Target, a DUF1415 domain-containing protein: MSQVEKYVQQWLEDVVIGLNLCPFAAKPNRNKQIKIHVCEDASEDVLLETIYQELQTLDQTPVEELETTLVVAPNLFKKFDDYNQFLDLVEGLVIQMNKSGIYQIASFHPDYCFYGAEPEDAENLTNRSPYPIFHLIREESMEKVLKHYPDPDGIPERNVECVENLTDAQKRKLFPYLIK

Starting design, a 67-residue minibinder: MTEYEEFGDELAYHHAKIENLFRKAYDKAIEVEENGEDSEELEELLDKLTDEVEKTIELIEKFLESR

Predicted starting complex, target first:
Amino acid sequence: MSQVEKYVQQWLEDVVIGLNLCPFAAKPNRNKQIKIHVCEDASEDVLLETIYQELQTLDQTPVEELETTLVVAPNLFKKFDDYNQFLDLVEGLVIQMNKSGIYQIASFHPDYCFYGAEPEDAENLTNRSPYPIFHLIREESMEKVLKHYPDPDGIPERNVECVENLTDAQKRKLFPYLIK
Amino acid sequence: MTEYEEFGDELAYHHAKIENLFRKAYDKAIEVEENGEDSEELEELLDKLTDEVEKTIELIEKFLESR
Repeated sequence: MSQVEKYVQQWLEDVVIGLNLCPFAAKPNRNKQIKIHVCEDASEDVLLETIYQELQTLDQTPVEELETTLVVAPNLFKKFDDYNQFLDLVEGLVIQMNKSGIYQIASFHPDYCFYGAEPEDAENLTNRSPYPIFHLIREESMEKVLKHYPDPDGIPERNVECVENLTDAQKRKLFPYLIK
Repeated sequence: MTEYEEFGDELAYHHAKIENLFRKAYDKAIEVEENGEDSEELEELLDKLTDEVEKTIELIEKFLESR
């Protein structure tokens, strides 16, 4: 297991699941159904190929064996704007493959900033990961989790409240990769 | 998976590569013109774009010939 994969797994457990930011993630993590694929290459062409192949792998693999995939790009997208432009490309690929009802992409980046937010706003912490990540999610799986989840439309607001209420000590413990 | 579905997926993939190369080349062309920057990177991007378009045309032609 690479050091990058170890840091992503720790973030997944401590932040995403630990703060309950994604109700979808806990069960697949317990069942070892989450693939973390680290794309070490500093080439966008290789990353695009990797994402394309990982989508095909999800198509060909039973959900019991592989629920969801995190594609990690540790050597690309130092700037969030570059990440965002590439994310648009990936979302377009999903649409053109006629898979927009089958997969969605959740986005994570160390400098993630929600539209309309300031970079310093605490709400951004909900999506700030140790590395740029493209999270390939099966729509059907998300629908099943949200079907019985109380007030699913309120999840973003509750996530923002959660991270806004963290103390400085909690932030240092949970987000050590953001400390400069 | 049908041959038609596989062709569609592969075409979508090559289109995404072309889209990315086009945007990079467009942005670089603006930088070269506005800032007087060296054109070597732009030329490399245009070569890659040409190659990818040729691959896409070949894919379409092979599919049509197999029908």

The site was a helical surface of the target, where hydrophobic Leu48, Tyr52, Leu89, Leu93 and Met97 lay among acidic Glu44, Asp45 and Glu49 and polar Gln85 and Gln96. The binder met it with its first helix. All structures and effects described here were computed, not measured, and may not reflect real binding. Each candidate was made from the best design so far, the parent, and compared with it. Substituted residues belong to the binder, and their contact partners to the target.

The first candidate changed alanine 12, which rested against Gln96, to tryptophan. The substitution was predicted to be strongly affinity-reducing. The binder could not be placed with confidence, perhaps because the bulky indole had no room so close to the target.

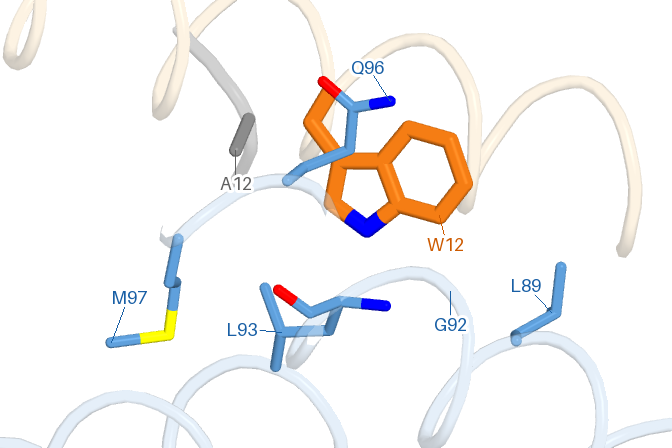
Alanine 12 to tryptophan near target Leu93, Gln96 and Met97, with the old side chain in gray, the new one in orange and target residues in blue. Throughout, dashed lines are the polar contacts of just the one model drawn; the text goes by what most predictions agree on, which may be fewer bonds.

The next candidate combined aspartate 9 to glutamate with tyrosine 13 to arginine. Asp9 lay against Tyr52 and Met97 and made a backbone hydrogen bond to Tyr52, while Tyr13 covered Leu48, Glu49 and Tyr52. This variant was expected to bind far worse, and no reliable pose emerged. Replacing a flat ring with a flexible, charged chain may have been costly, but the two effects were not separated.

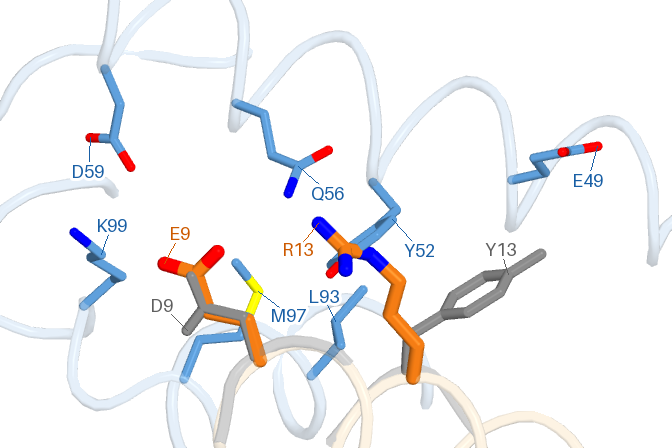
Tyrosine 13 to arginine and aspartate 9 to glutamate, laid onto the parent's pose, with target Glu49, Tyr52, Asp59 and Met97.

Histidine 15 to threonine was paired with asparagine 20 to threonine. His15 hydrogen-bonded to Gln96, and Asn20 hydrogen-bonded to Glu44 while touching Leu89. The modelled interaction was greatly weakened, leaving the binder's position uncertain. Threonine is short and branches next to the backbone, so it may have missed these partners or suited the helix poorly.

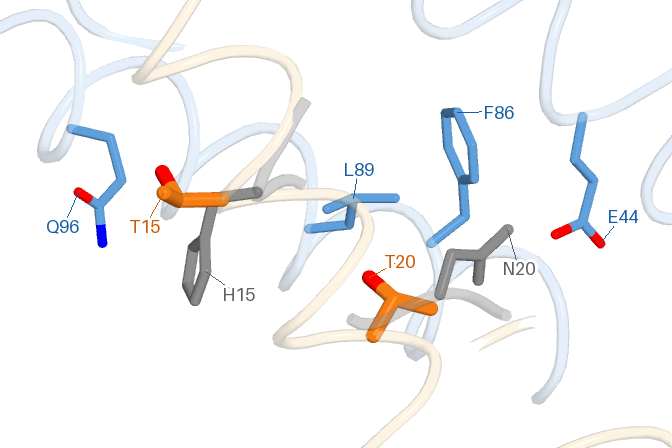
Asparagine 20 to threonine and histidine 15 to threonine, with target Glu44, Phe86, Leu89 and Gln96.

Alanine 16, nestled among Leu48, Leu89 and Leu93, was changed to valine. The predicted interface became weaker. Val16 kept Leu89 and Leu93 but exchanged Leu48 for Gln96. Hydrogen bonds from binder His15, Asn20 and Arg23 disappeared, and binder Asp9 came near the like charge of target Asp59. These scattered changes suggested that the added bulk had displaced the helix.

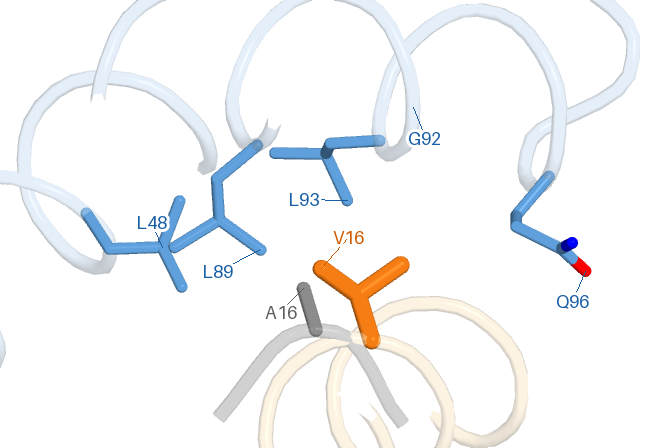
Alanine 16 to valine, with target Leu48, Leu89, Leu93 and Gln96.

Histidine 15 to leucine and alanine 16 to leucine were tried together, replacing the hydrogen-bond partner of Gln96 and the methyl group among the target's leucines. Computed binding dropped steeply, and no dependable arrangement was found. Crowding at position 16, the loss of a polar group at 15, or both could have been responsible.

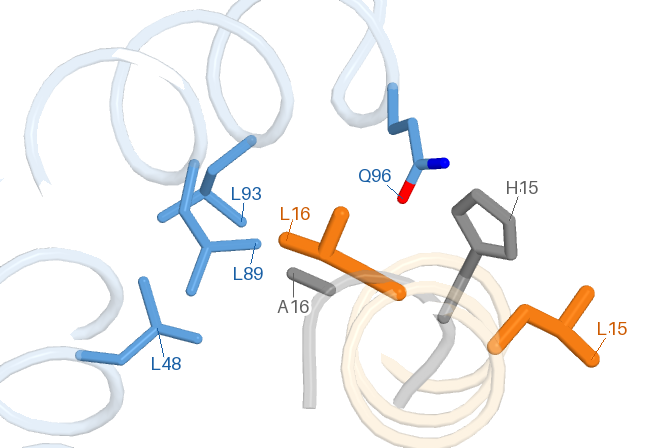
Alanine 16 to leucine and histidine 15 to leucine, with target Leu48, Leu89, Leu93 and Gln96.

Glutamate 10, whose contact was a backbone hydrogen bond to Tyr52, was changed to valine. Predicted recognition of the target was intact, and the parent was retained. Val10 made the same bond, consistent with a contact that depended little on the side chain.

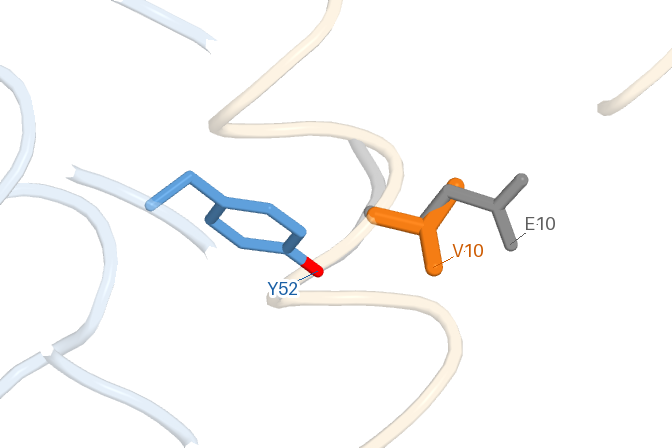
Glutamate 10 to valine, beside target Tyr52.

Tyrosine 13 to glutamate replaced the ring lying over Leu48, Glu49 and Tyr52. The prediction marked this substitution as severely affinity-reducing, with no trustworthy pose. It probably gave up broad packing while bringing a negative charge toward Glu49. As a lone substitution, it showed that position 13 mattered in its own right.

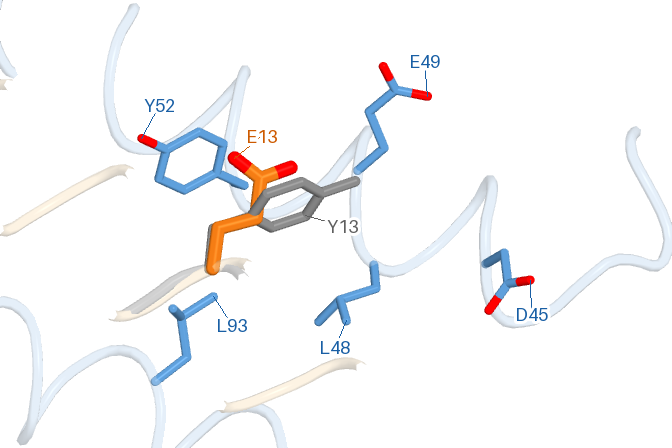
Tyrosine 13 to glutamate, laid onto the parent's pose, with target Asp45, Leu48, Glu49 and Tyr52.

Alanine 12 to glycine removed the methyl group that touched Gln96. This variant was predicted to bind much worse and had no well-defined placement. Glycine offers no side chain for packing and tends to loosen helices. Together with the tryptophan result, this suggested that the position needed a small, helix-favoring side chain.

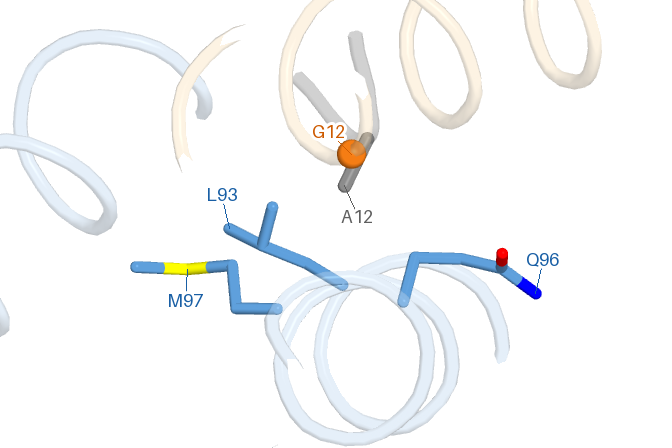
Alanine 12 to glycine, with target Leu93, Gln96 and Met97.

Alanine 16 to methionine was combined with glutamate 19 to arginine. Ala16 touched Leu48, Leu89 and Leu93, and Glu19 lay along Leu89. In the model, the interaction was weakened. Met16 contacted Leu89, Gly92, Leu93 and Gln96, and Arg19 stayed on Leu89. Like valine, methionine lost Leu48, hinting at a poorer fit, although the charge reversal at 19 may also have contributed.

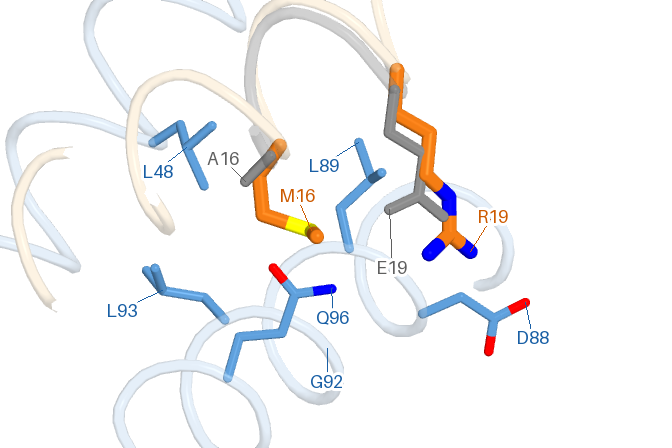
Alanine 16 to methionine and glutamate 19 to arginine, with target Leu48, Asp88, Leu89, Gly92 and Leu93.

Another candidate joined alanine 16 to valine with glutamate 19 to arginine, again altering the residues on the leucine cluster and along Leu89. The interface was expected to become weaker, and the pose was unresolved. Arginine evidently did not offset the cost already seen for valine alone.

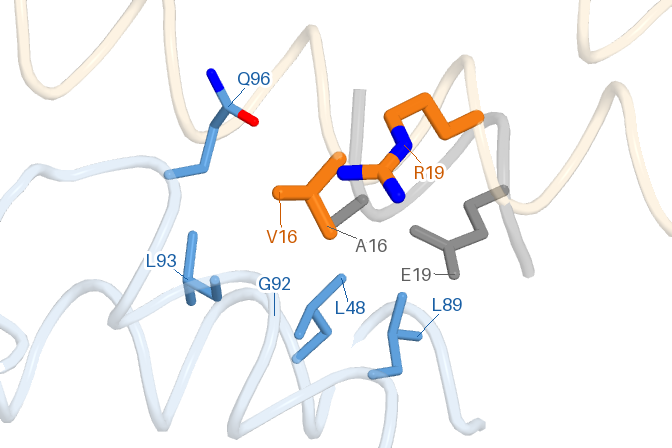
Alanine 16 to valine and glutamate 19 to arginine, with target Leu48, Leu89, Leu93 and Gln96.

Aspartate 9 to asparagine was tried with lysine 24 to isoleucine. Asp9 met Tyr52 and Met97, and Lys24 formed a salt bridge with Glu44. Modelled binding held steady, so neither substitution was adopted. Asn9 reproduced the aspartate's contacts, whereas Ile24 only grazed Glu44. The salt bridge may have been dispensable, or removing the charge at 9 may have balanced its loss.

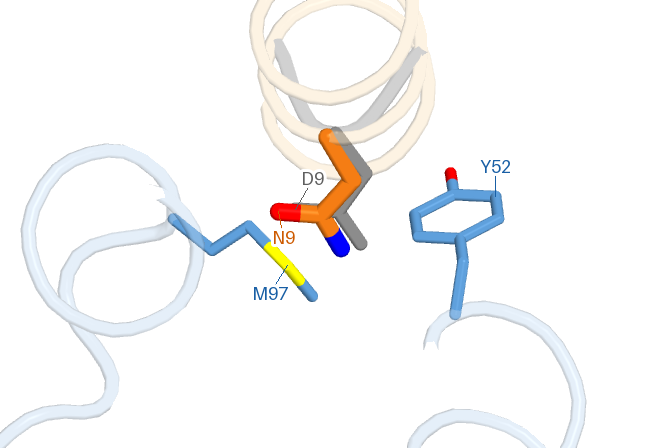
Aspartate 9 to asparagine, with target Tyr52 and Met97.

Asparagine 20, which hydrogen-bonded to Glu44 and touched Leu89, was changed to leucine. Predicted recognition was better, and this candidate became the parent. Leu20 packed against Glu44, Asp45, Phe86 and Leu89. Elsewhere, binder Ala16 lost Leu89, Lys17 eased away from Leu48, and Arg23 lost a hydrogen bond to Gln85. Covering the hydrophobic Phe86 and Leu89, along with the carbon portions of the acidic residues, apparently outweighed the lost contacts.

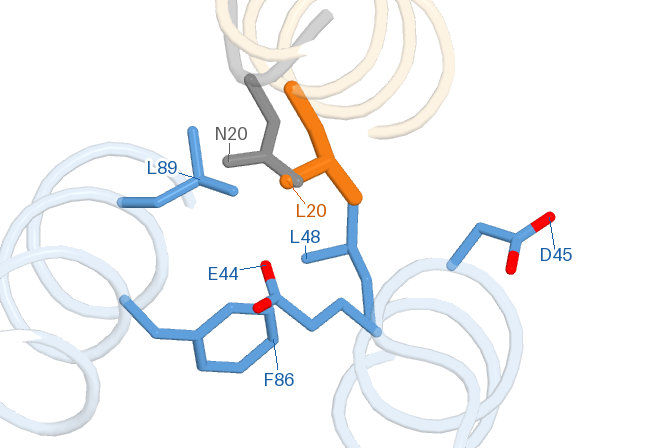
Asparagine 20 to leucine, with target Glu44, Asp45, Phe86 and Leu89.

On the Leu20 parent, tyrosine 13 to lysine was paired with glutamate 19 to aspartate. The original residues covered Leu48, Glu49 and Tyr52, and Leu89, respectively. The pair was computed to be strongly affinity-reducing and gave no credible pose. The shorter acid may have contributed, but the result matched the other replacements of Tyr13, suggesting that neither charge could stand in for the ring.

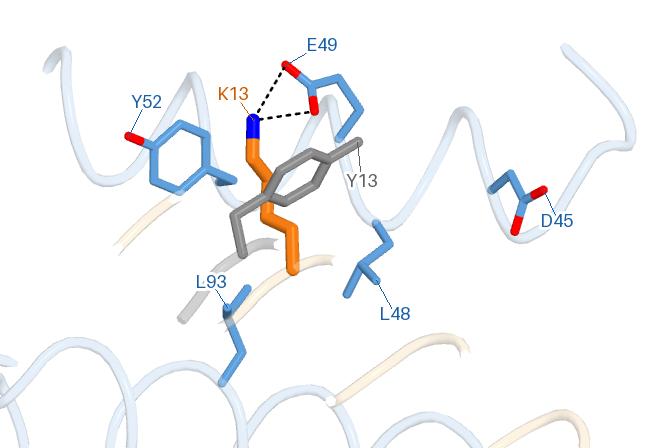
Tyrosine 13 to lysine, with target Asp45, Leu48, Glu49 and Tyr52.

Aspartate 9 to asparagine was next combined with lysine 17 to leucine. In this parent, Asp9 contacted Tyr52 and Met97 but sat near the negative Asp59, and Lys17 only brushed Asp45 and Leu48. The variant was predicted to bind better, and both substitutions were carried forward. Asn9 kept its packing and backbone hydrogen bond with Tyr52 but lost Met97, while Leu17 settled against Asp45 and Leu48. Relieved repulsion and added nonpolar packing were both plausible causes, and neither was tested alone.

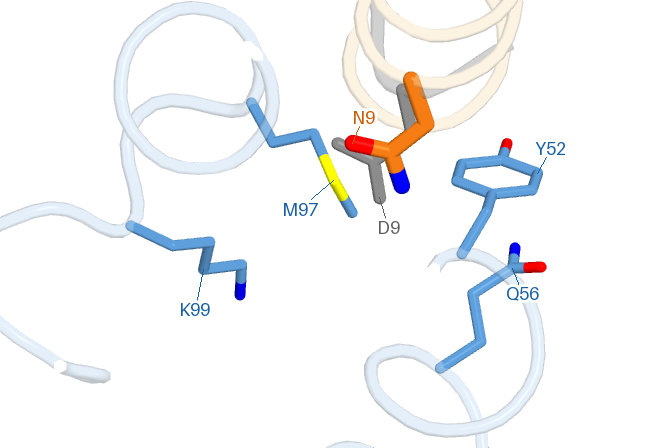
Aspartate 9 to asparagine, with target Tyr52, Gln56, Met97 and Lys99.

Alanine 16, now touching Leu48 and Leu93, was changed to glutamine. The computed interaction was weakened. Gln16 hydrogen-bonded to Gln96 and the Leu89 backbone and packed against Gly92 and Leu93, and binder Asn9 regained Met97. Leu48 was again lost, however, and the new bonds may not have repaid the cost of fitting a larger, polar group among leucines.

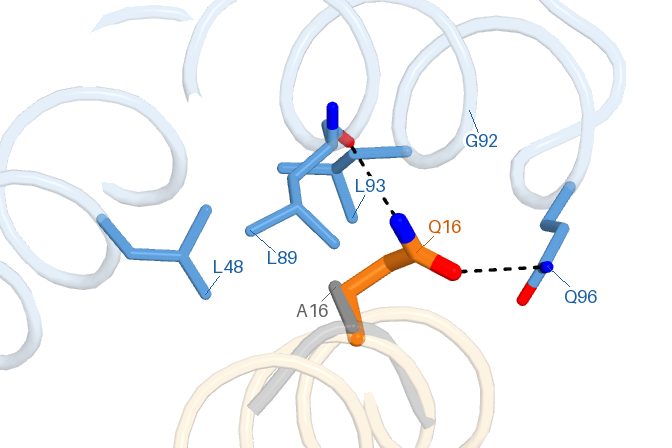
Alanine 16 to glutamine, with target Leu48, Leu89, Gly92, Leu93 and Gln96.

Leucine 20 to isoleucine was paired with arginine 23 to glutamate. Leu20 contacted Glu44, Asp45, Phe86 and Leu89, and Arg23 hydrogen-bonded to the Gln85 backbone. The modelled interface became far weaker, with the binder's placement in doubt. Isoleucine branches earlier than leucine and may have fitted poorly, while glutamate could not donate the hydrogen bond and added negative charge near target Asp88. Either might have accounted for the loss.

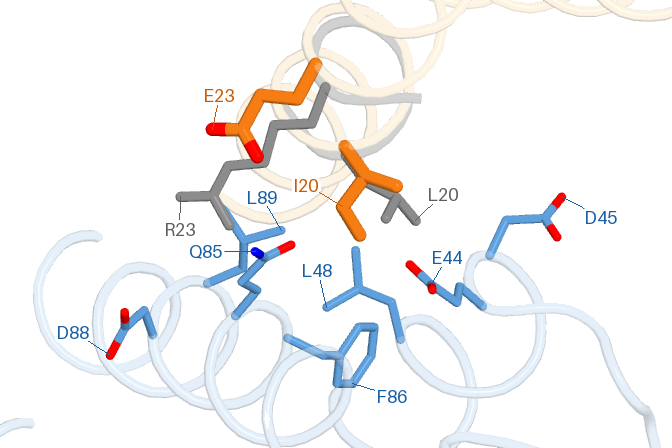
Leucine 20 to isoleucine and arginine 23 to glutamate, with target Glu44, Gln85, Phe86, Asp88 and Leu89.

Leucine 21 to phenylalanine was tried with glutamate 52 to glutamine, the latter in the binder's second helix. Neither original residue touched the target consistently. Predicted binding rose, and the pair entered the parent. Phe21 packed against Asp45, while Gln52 still made no lasting contact. Binder Asn9 regained Met97, and Lys24 gained packing and a salt bridge with Glu44, although binder Lys48 lost its salt bridge to target Asp45. The ring may have extended the interface, but removing a negative charge could also have helped near this acidic surface.

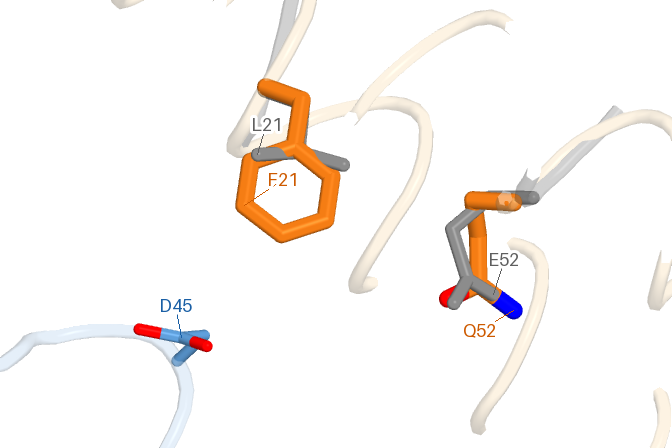
Leucine 21 to phenylalanine and glutamate 52 to glutamine, with target Asp45.

Alanine 16 to glutamine was then combined with glutamate 19 to leucine. In this parent, Ala16 touched Leu48 and Glu19 touched Leu89. Recognition was predicted to be essentially unchanged, and the parent was kept. Gln16 hydrogen-bonded to the Leu89 backbone and lay against Gly92 and Leu93, Leu19 packed against Leu89, and binder His15 lost its bond to Gln96. Leucine may have compensated for the glutamine, though the parent also differed from that of the earlier glutamine candidate.

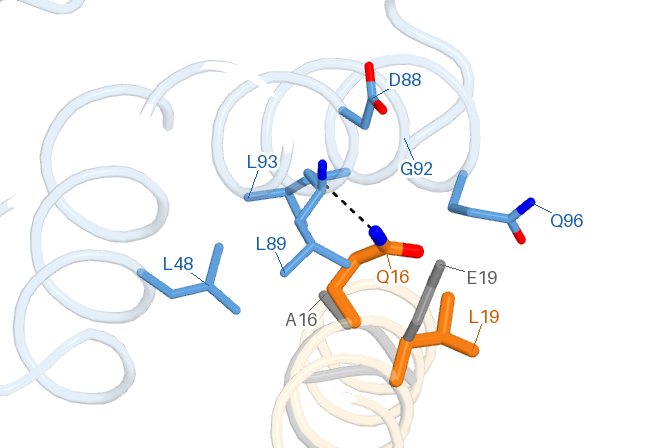
Alanine 16 to glutamine and glutamate 19 to leucine, with target Leu48, Leu89, Gly92, Leu93 and Gln96.

The best design overall carried Asn9, Leu17, Leu20, Phe21 and Gln52. It had a confidently modelled interface and was predicted to bind far better than the starting design.

Final design: MTEYEEFGNELAYHHALIELFFRKAYDKAIEVEENGEDSEELEELLDKLTDQVEKTIELIEKFLESR

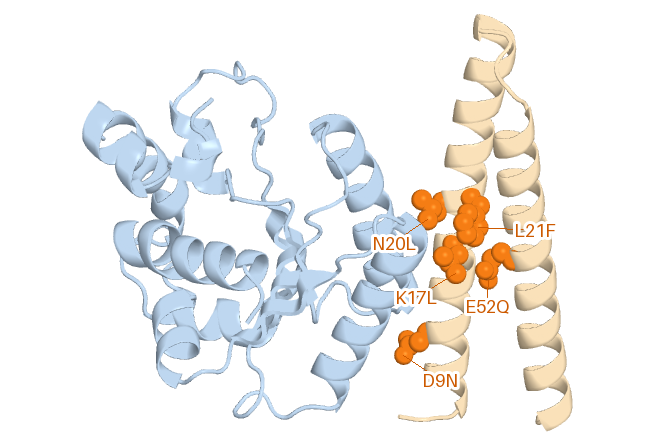
The whole final complex, with the target in pale blue, the binder in pale orange and the side chains that differ from the start as orange spheres.

For this target, the predictions favored a helix with alanine at 12, against Gln96 and Met97, and at 16, against Leu48, flanking a tyrosine at 13 that covered Leu48, Glu49 and Tyr52. Further along, they favored nonpolar packing even beside the target's acidic residues. Leucine at 20, over Glu44, Asp45 and Leu89, had the clearest support, while leucine at 17 and phenylalanine at 21 gained only as members of pairs, as did neutral amides at 9 and 52. The favored design also kept polar links from His15 to Gln96, Arg23 to the Gln85 backbone and Lys24 to Glu44, though none was shown to be essential. Position 10 tolerated valine.

The predictions argued against a charged residue at 13, glycine or great bulk at 12, and enlargement at 16, which at best broke even despite new contacts. More tentatively, because they were tested only in pairs, they disfavored threonine or isoleucine at 20, threonine or leucine at 15, and glutamate at 23.